Questions and answers on a nanobody for a YceI-like protein

What is the target? It is the lipid/polyisoprenoid-binding YceI-like domain-containing protein from the bacterium Dyadobacter sp. CECT 9275, possibly shown here as one domain of the whole.

Target sequence: MGVKTIPILAFACLLWNCQSRQSPPAVYTLDKGKSVITWKGYLKNGDSNTGTVAVRGDKITLEDGEIQICSFRVPLSTLVNLNLPTADLKYQLIQHLQSADFFNMLVYPEVRFDLTEIEKYTDRTWEHTPQANYRIAGGLTMLGKTHPVTFPARITITDEQITVDGKLTIDRTKWGMTYASDKAAPDGMYVKPGIDLHVRVRGERIL

Where does the binder sit? The site combines a helix offering L89, Q92, L93 and H96, a strand with D47, S48 and N49, and loops that include N45, N83, L84, Y179, P186, D187, G188 and M189. It is therefore partly greasy and partly polar, with acidic groups at D47 and D187.

What is the binder? It is a nanobody, a single antibody domain that reaches its target mainly through three loops, CDR1 to CDR3. Its residues are numbered straight along the chain, not by an antibody scheme.

Starting nanobody: QVQLVESGGGLVQPGRSLRLSCAASGYTGIPFYAAWYRQAPGKQRELVASITIQGSTEYADSVKGRFTISRDNGKNTVYLQMNSLKPEDTAVYYCNVHPPDYWGQGTQVTVSS

Structure prediction before any mutation:
Amino acid sequence: MGVKTIPILAFACLLWNCQSRQSPPAVYTLDKGKSVITWKGYLKNGDSNTGTVAVRGDKITLEDGEIQICSFRVPLSTLVNLNLPTADLKYQLIQHLQSADFFNMLVYPEVRFDLTEIEKYTDRTWEHTPQANYRIAGGLTMLGKTHPVTFPARITITDEQITVDGKLTIDRTKWGMTYASDKAAPDGMYVKPGIDLHVRVRGERIL
Amino acid sequence: QVQLVESGGGLVQPGRSLRLSCAASGYTGIPFYAAWYRQAPGKQRELVASITIQGSTEYADSVKGRFTISRDNGKNTVYLQMNSLKPEDTAVYYCNVHPPDYWGQGTQVTVSS
């Protein structure tokens, strides 16, 4: 009596364990009405301009609770100014931002973000109520040039929706956007390199 | 073609006032930055006052409290109200608007008794 039979149930459990590690993806589509980037640029004299721009993309996919690689587009035709006092002034600023001095929209109609890495942000040693729970990294393509950006975000995932709330500052001169970046200019003519961005994305579940 | 037409210069006695005007004819839209500069004999051109599209102003220390820059965007015109004029204010005054940089040919202000 030296033959031990491996029960058929043990083999079935092994095969079932391989399949149980793959769940159907959860898919969310962007809510165009509730997804927006707020931008703010500064003059050295303390003046600022603020506005919005649209965010577009097809979907955000989760596999086994993990956010998958995805891409977002920012159509520059959707730039809006919020702080100038008249429609004519708002329009004039937006046309200038769309010109070759800034975004050069005729050649580069959109900014693109390609997610490359997303990491849960779990360090709680210096905050009792952390705002961010993820660190987002990706390639930002602007003026035909791609540079890495990394920023913390608060991401909330439910059965109905996903929300992303993140803030970052980019240095526009890294992409060659150097209009009004001569530090010898008067303070009212110097546009600071830093652009503050507040990213708010809402996705609605469809799978 | 953009032309900056300055006016309002002249000869005045100390303690009097002048109002300079700069009309930016042919400028498309509204200048985001407008300024007055001056150049006294034997001195370098210096910023006197500036105003941005948002209404923020900057003044040289020597003119603070006496000079006021303003703008009328409907007329594409920039003003410099110069009160309590001193002989040291004697210079050629130049209008500047941006973007891009356009300059006027200057208007003489002479403050003398």
């Amino acid at each position: 009596m030296g033959v031990k039979t491996i029960p058929i149930l043990a083999f079935a459990c092994l095969l079932w364990n391989c399949q149980s590690r793959q769940s159907p993806p959860a898919v969310y589509t962007l809510d165009k009405g509730k997804s927006v980037i707020t931008w703010k640029g500064y003059l050295k004299n303390g003046d600022s301009n603020t506005g919005t721009v649209a965010v577009r993309g097809d979907k955000i996919t989760l596999e086994d609770g993990e956010i998958q690689i995805c891409s977002f587009r920012v159509p520059l035709s959707t730039l809006v100014n919020l702080n100038l006092p008249t429609a004519d002034l708002k329009y004039q600023l937006i046309q200038h931002l769309q010109s070759a001095d800034f975004f050069n929209m005729l050649v580069y109609p959109e900014v693109r973000f390609d997610l490359t890495e997303i990491e849960k942000y779990t360090d709680r040693t210096w905050e009792h109520t952390p705002q961010a729970n993820y660190r987002i990294a990706g390639g930002l393509t602007m003026l035909g040039k791609t540079h890495p950006v990394t920023f913390p975000a608060r991401i909330t995932i439910t059965d109905e929706q996903i929300t992303v709330d993140g803030k970052l500052t980019i240095d526009r001169t890294k992409w060659g956007m150097t209009y009004a970046s001569d530090k010898a200019a008067p303070d009212g003519m110097y546009v600071k390199p830093g652009i503050d961005l507040h990213v708010r994305v809402r996705g609605e579940r469809i799978l | 073609q953009v032309q900056l037409v300055e006016s309002g210069g002249g000869l005045v006695q100390p303690g009097r006032s002048l109002r300079l005007s700069c009309a930016a004819s042919g400028y498309t839209g509204i200048p985001f930055y407008a300024a007055w500069y001056r150049q006294a004999p034997g001195k370098q051109r210096e910023l006197v006052a500036s105003i941005t599209i948002q209404g923020s102003t900057e003044y040289a220390d020597s003119v603070k409290g006496r000079f006021t820059i303003s703008r009328d965007n409907g007329k594409n015109t920039v003003y410099l109200q110069m009160n309590s004029l001193k002989p040291e204010d004697t210079a050629v005054y130049y209008c500047n608007v941006h973007p891009p940089d356009y300059w006027g040919q200057g208007t003489q202000v002479t403050v003398s008794s």

How are the candidates judged? Every structure and every outcome here is computed, not measured: binding is inferred from modelled complexes. Each candidate is compared with the reference, the best design so far, which at first is the starting nanobody.

1. Binder I53, in CDR2, rests against target L89, a contact between two greasy side chains. The replacement is tyrosine, which is larger, aromatic and tipped with a hydroxyl. Tell me what I53Y does to predicted affinity for the target.
Result: Lowers it, by a large margin in the prediction, so the reference stays as it was. The model gives no reliable placement for Y53, so contacts cannot settle the cause. Perhaps the bulkier side chain does not fit beside L89.

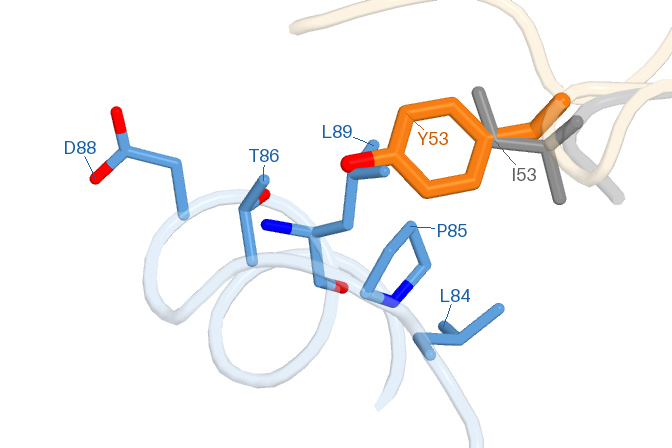
Close-up of I53Y laid onto the earlier design's pose, with the old side chain in gray, the new one in orange and target residues, including L84 and L89, in blue. Here and below, any dashes link polar atoms that lie close in one sampled model; the text goes by what most predictions agree on, which may be fewer bonds.

2. Binder F32, in CDR1, lies against target Q92 and L93 on the helix. The replacement keeps the aromatic ring and adds a hydroxyl. Can the F32Y variant out-bind the reference?
Result: No, it is predicted to fall short, and the reference is unchanged. Y32 has no dependable modelled position. One possible reason is that the added polar group is poorly suited to a greasy neighbor such as L93.

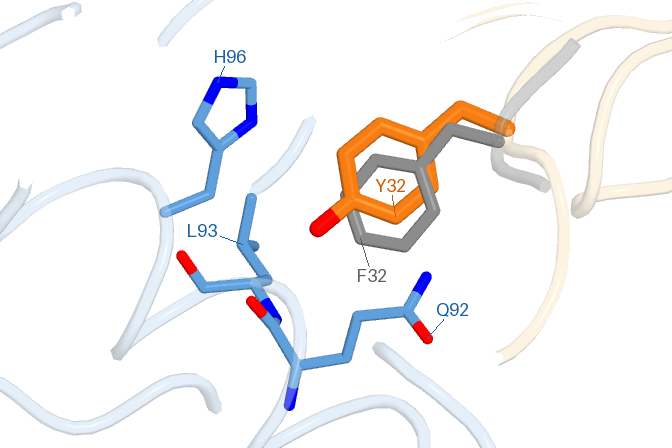
Close-up of F32Y with target residues Q92, L93 and H96.

3. Binder E58, in CDR2, sits near target D187, and both are negatively charged. The replacement, asparagine, is neutral and slightly shorter. Is E58N likely to make the binder stickier toward the target?
Result: No, it is likely far less sticky by prediction, and E58 is retained. Removing a like charge might be expected to help, so the listed contacts do not explain this result. N58 itself is not placed with confidence.

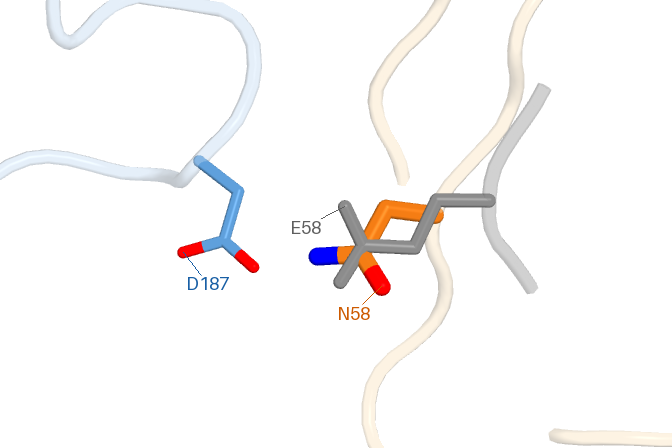
Close-up of E58N with target residue D187.

4. Binder S56, in CDR2, forms an H-bond with target D47. The replacement, arginine, is much longer and positively charged. Does S56R leave binding unchanged?
Result: Yes, roughly unchanged in the prediction, so the replacement is not carried forward. R56 forms a salt bridge with D47, touches N45 and G46, and its side chain H-bonds to the backbone of N45; binder E58 also comes into contact with D187. The likely reason for no net gain is that holding a long, flexible side chain in place costs about as much as these contacts return.

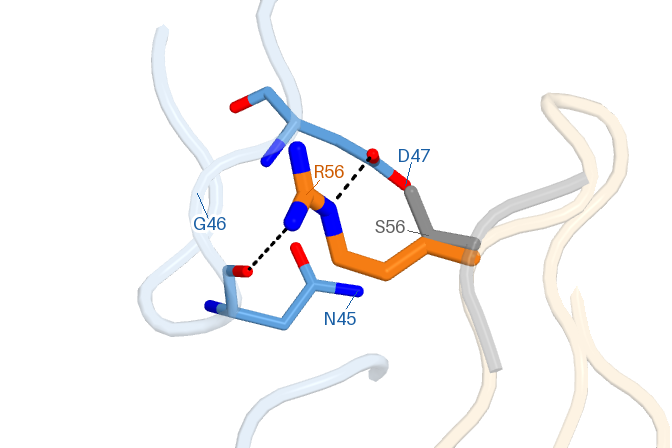
Close-up of S56R with target residues N45, G46 and D47.

5. Binder I53 comes up again, still against target L89. This time the replacement is leucine, equally greasy and the same size, but branched at a different point. How should the I53L variant be ranked against the reference in binding the target?
Result: Below the reference, by prediction, and I53 stays. The model does not place L53 reliably. Since greasiness and size are matched, the shape of the side chain may matter here.

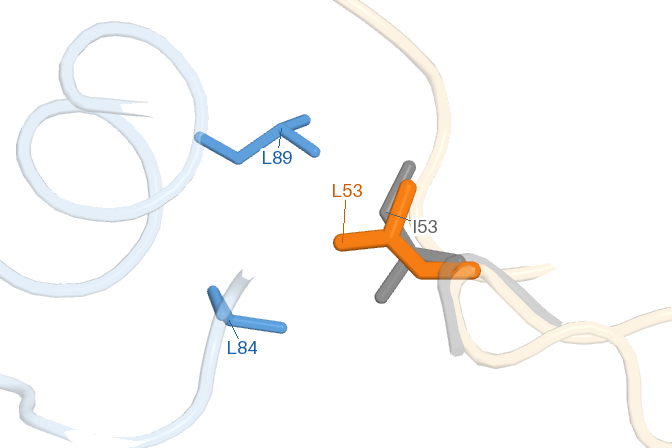
Close-up of I53L with target residues L84 and L89.

6. Binder Y33, in CDR1, spreads over target P186, G188 and M189. The replacement, aspartate, is small, negatively charged and has no ring. Which direction does predicted binding move with Y33D?
Result: Downward, and by a large amount in the prediction, so the reference holds. D33 has no trustworthy modelled position. Aspartate probably cannot replace the broad contact of an aromatic ring, and its charge is a poor match for P186 and M189.

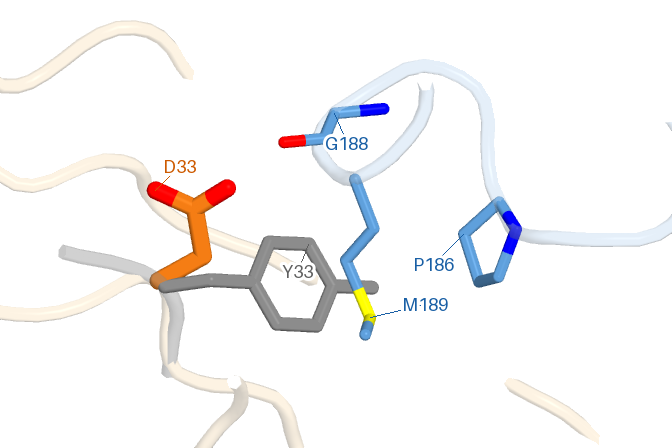
Close-up of Y33D laid onto the earlier design's pose, with target residues P186, G188 and M189.

7. Binder D101, in CDR3, makes only a marginal contact with target M189. The replacement, lysine, reverses the charge from negative to positive. Tell me what D101K does to predicted affinity for the target.
Result: Raises it, according to the prediction, and D101K is carried into the new reference. K101 itself holds no steady contact with the target, while binder F32 now also touches L84. A plausible reason is charge: a positive group should suit a site containing D47 and D187 better than a negative one.

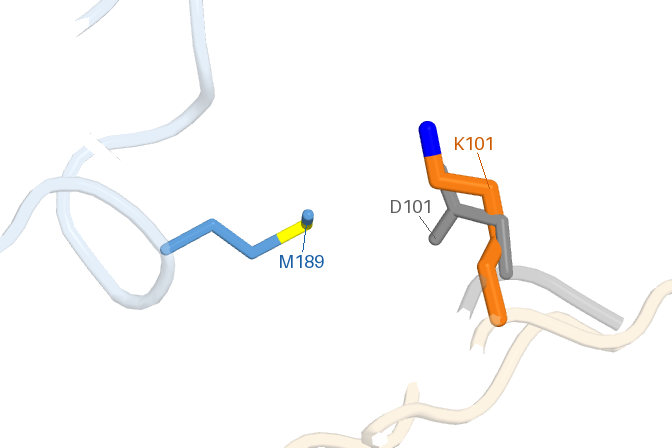
Close-up of D101K with target residue M189.

8. Binder H98, in CDR3, rests against target M189 in the current reference. The replacement, arginine, is longer and carries a full positive charge. Can the H98R variant out-bind the reference?
Result: No, it is predicted to fall far short, and H98 remains. R98 is not confidently placed, so the contacts offer no direct explanation. The longer, charged side chain may simply be a poor partner for M189.

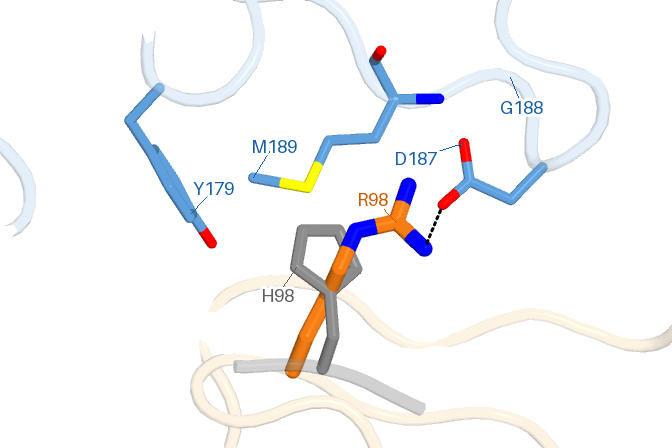
Close-up of H98R with target residues Y179, D187, G188 and M189.

9. Binder I30, in CDR1, touches target L89 with its side chain, while its backbone H-bonds to Q92. The replacement, valine, is also greasy but one carbon smaller. Is I30V likely to make the binder stickier toward the target?
Result: Yes, likely stickier by prediction, and I30V joins the reference. The backbone H-bond to Q92 remains, but the contact with L89 is no longer seen. The contacts therefore do not account for the gain; a slightly smaller side chain may just fit more easily.

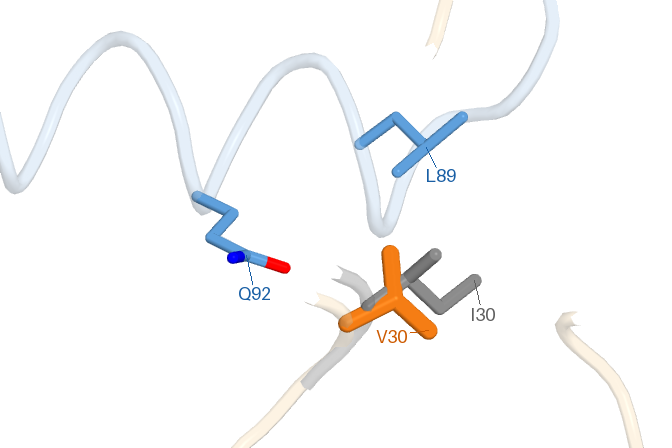
Close-up of I30V with target residues L89 and Q92.

10. Binder Y33 still covers target P186, G188 and M189. The replacement, leucine, is greasy but not aromatic. Does Y33L leave binding unchanged?
Result: No, predicted binding goes down, and sharply, so Y33 is kept for now. L33 has no reliable modelled position. Greasiness alone seems not to be enough, which suggests that the flat ring matters.

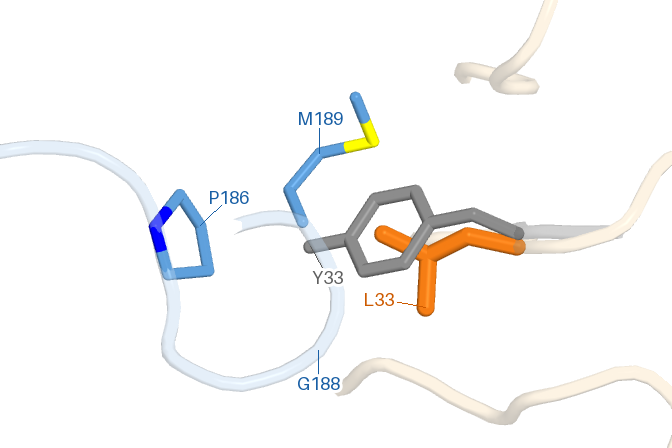
Close-up of Y33L laid onto the earlier design's pose, with target residues P186, G188 and M189.

11. Binder S56 still H-bonds to target D47. The replacement, asparagine, is polar and uncharged like serine, but larger. How should the S56N variant be ranked against the reference in binding the target?
Result: Far below the reference, by prediction, and S56 stays. N56 is not placed with confidence, and the contacts do not explain so large a drop. Unlike arginine at this position, asparagine has no charge to pair with D47, which may be part of the reason.

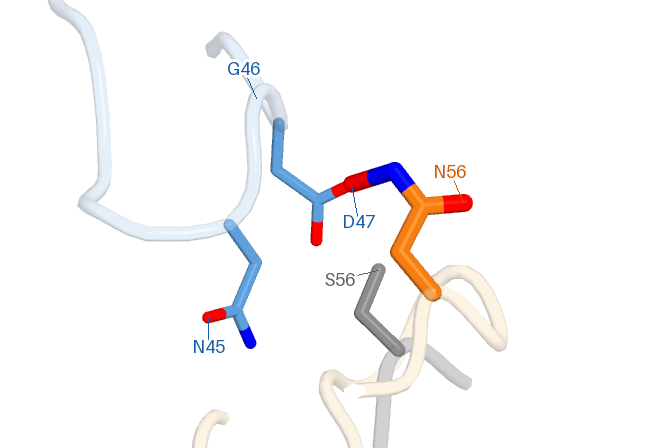
Close-up of S56N with target residues N45, G46 and D47.

12. Binder Y33 again lies over target P186, G188 and M189. The replacement, phenylalanine, keeps the ring and removes only the hydroxyl. Which direction does predicted binding move with Y33F?
Result: Upward, in the prediction, and Y33F enters the new reference. F33 touches the same three residues. The tyrosine hydroxyl has no recorded H-bond to the target, so removing it probably spares the cost of burying a polar group.

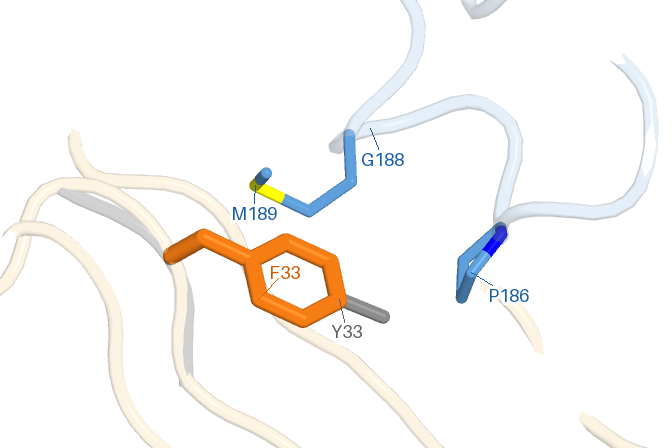
Close-up of Y33F with target residues P186, G188 and M189.

13. Binder V30 contributes a backbone H-bond to target Q92. The replacement, histidine, brings a larger, polar ring. Tell me what V30H does to predicted affinity for the target.
Result: Lowers it, by prediction, and V30 remains. The backbone H-bond persists and H30 also touches L89, yet this added contact brings no gain. A polar ring is probably a poor match for a greasy leucine.

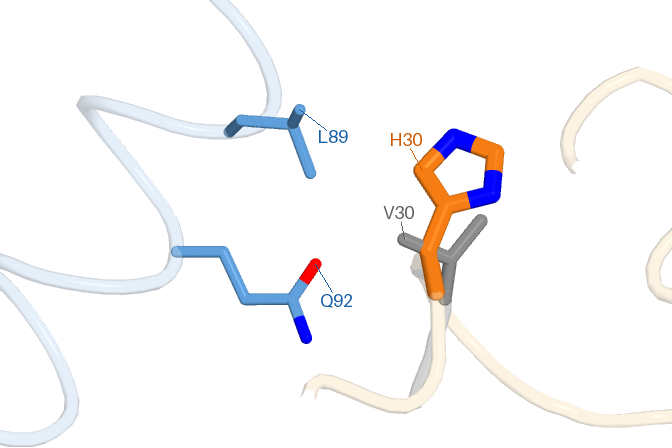
Close-up of V30H with target residues L89 and Q92.

14. Binder V30, with its backbone H-bond to target Q92, is now exchanged for alanine, a smaller greasy residue. Can the V30A variant out-bind the reference?
Result: No, it is predicted to fall short, and the reference is unchanged. The H-bond to Q92 survives, but neighboring F32 loses its contact with L89. Alanine may be too small to support F32 in its place.

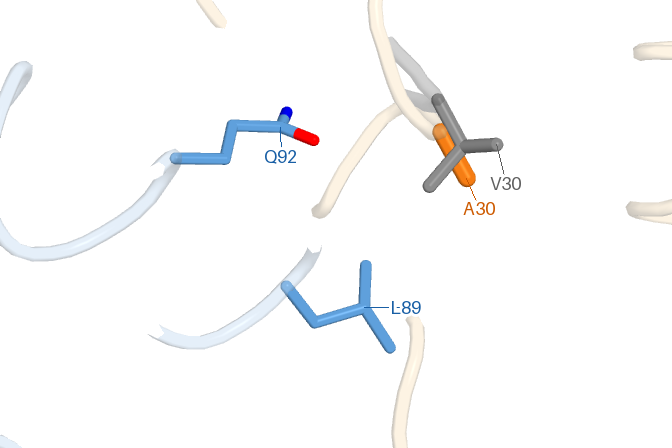
Close-up of V30A with target residues L89 and Q92.

15. Binder T52, in CDR2, H-bonds to target D47. The replacement, arginine, is long and positively charged. Is T52R likely to make the binder stickier toward the target?
Result: No, likely about the same by prediction, so T52 is kept. R52 touches L43 and G188 and its side chain H-bonds to the backbone of G188. Binder Q54 gains L84, and E58 gains an H-bond to the backbone of G188. Against that, the bond to D47 is gone and F32 loses L84 and L89. The gains and losses probably cancel.

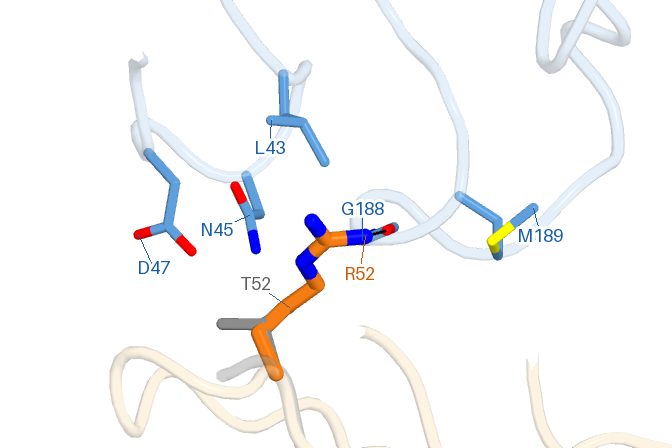
Close-up of T52R with target residues L43, N45, D47, G188 and M189.

16. Binder Q54, in CDR2, touches target D47 and H-bonds to N49 and to the backbone of S48. The replacement, tyrosine, is larger and aromatic. Does Q54Y leave binding unchanged?
Result: No, predicted binding goes down, and Q54 stays. Y54 keeps an H-bond to N49 and reaches L43, D47 and L84, but the bond to S48 is missing. Losing that polar link may outweigh the wider contact.

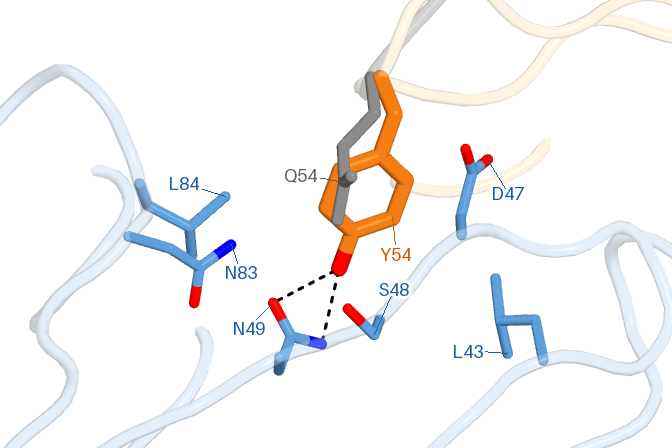
Close-up of Q54Y with target residues L43, D47, S48, N49, N83 and L84.

Which design finishes best? It is the starting nanobody with D101K/I30V/Y33F, predicted to rank far better than the start, with a confidently modelled interface.

Final nanobody: QVQLVESGGGLVQPGRSLRLSCAASGYTGVPFFAAWYRQAPGKQRELVASITIQGSTEYADSVKGRFTISRDNGKNTVYLQMNSLKPEDTAVYYCNVHPPKYWGQGTQVTVSS

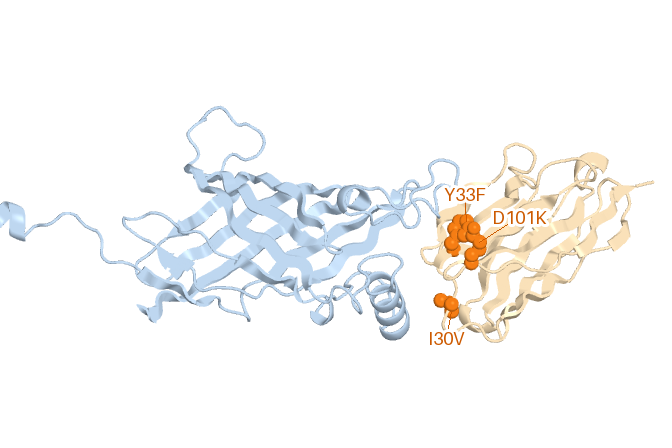
The whole final complex, with the target in pale blue, the binder in pale orange and the side chains that differ from the start as orange spheres.

What does this target want from a binder? The predictions favor an aromatic ring without a hydroxyl at binder positions 32 and 33: F32 against L84, L89, Q92 and L93, and F33 against P186, G188 and M189. At 33, neither a charge nor a merely greasy side chain is an adequate substitute. Position 30 favors valine, since isoleucine, alanine and histidine all rank lower, and its H-bond to Q92 comes from the backbone whichever of them is present. Position 53 favors isoleucine beside L89, even over leucine.

Where is polarity useful? Facing the D47 to N49 strand, Q54 is best kept for its H-bonds. T52 and S56 both bond to D47; arginine is tolerated at either but earns nothing, and asparagine at 56 is best avoided. E58 is also worth keeping despite its closeness to D187: in the final model it H-bonds to that residue's backbone. H98, against M189, should not become arginine. Lysine is favored over aspartate at 101, perhaps through overall charge, though no other residue is tried there.

What is the broader lesson? More contacts do not guarantee a better prediction, as V30H and Q54Y show. Small changes that preserve a side chain's role fare best at 30 and 33, but F32Y and I53L show that even small changes can cost binding in the model.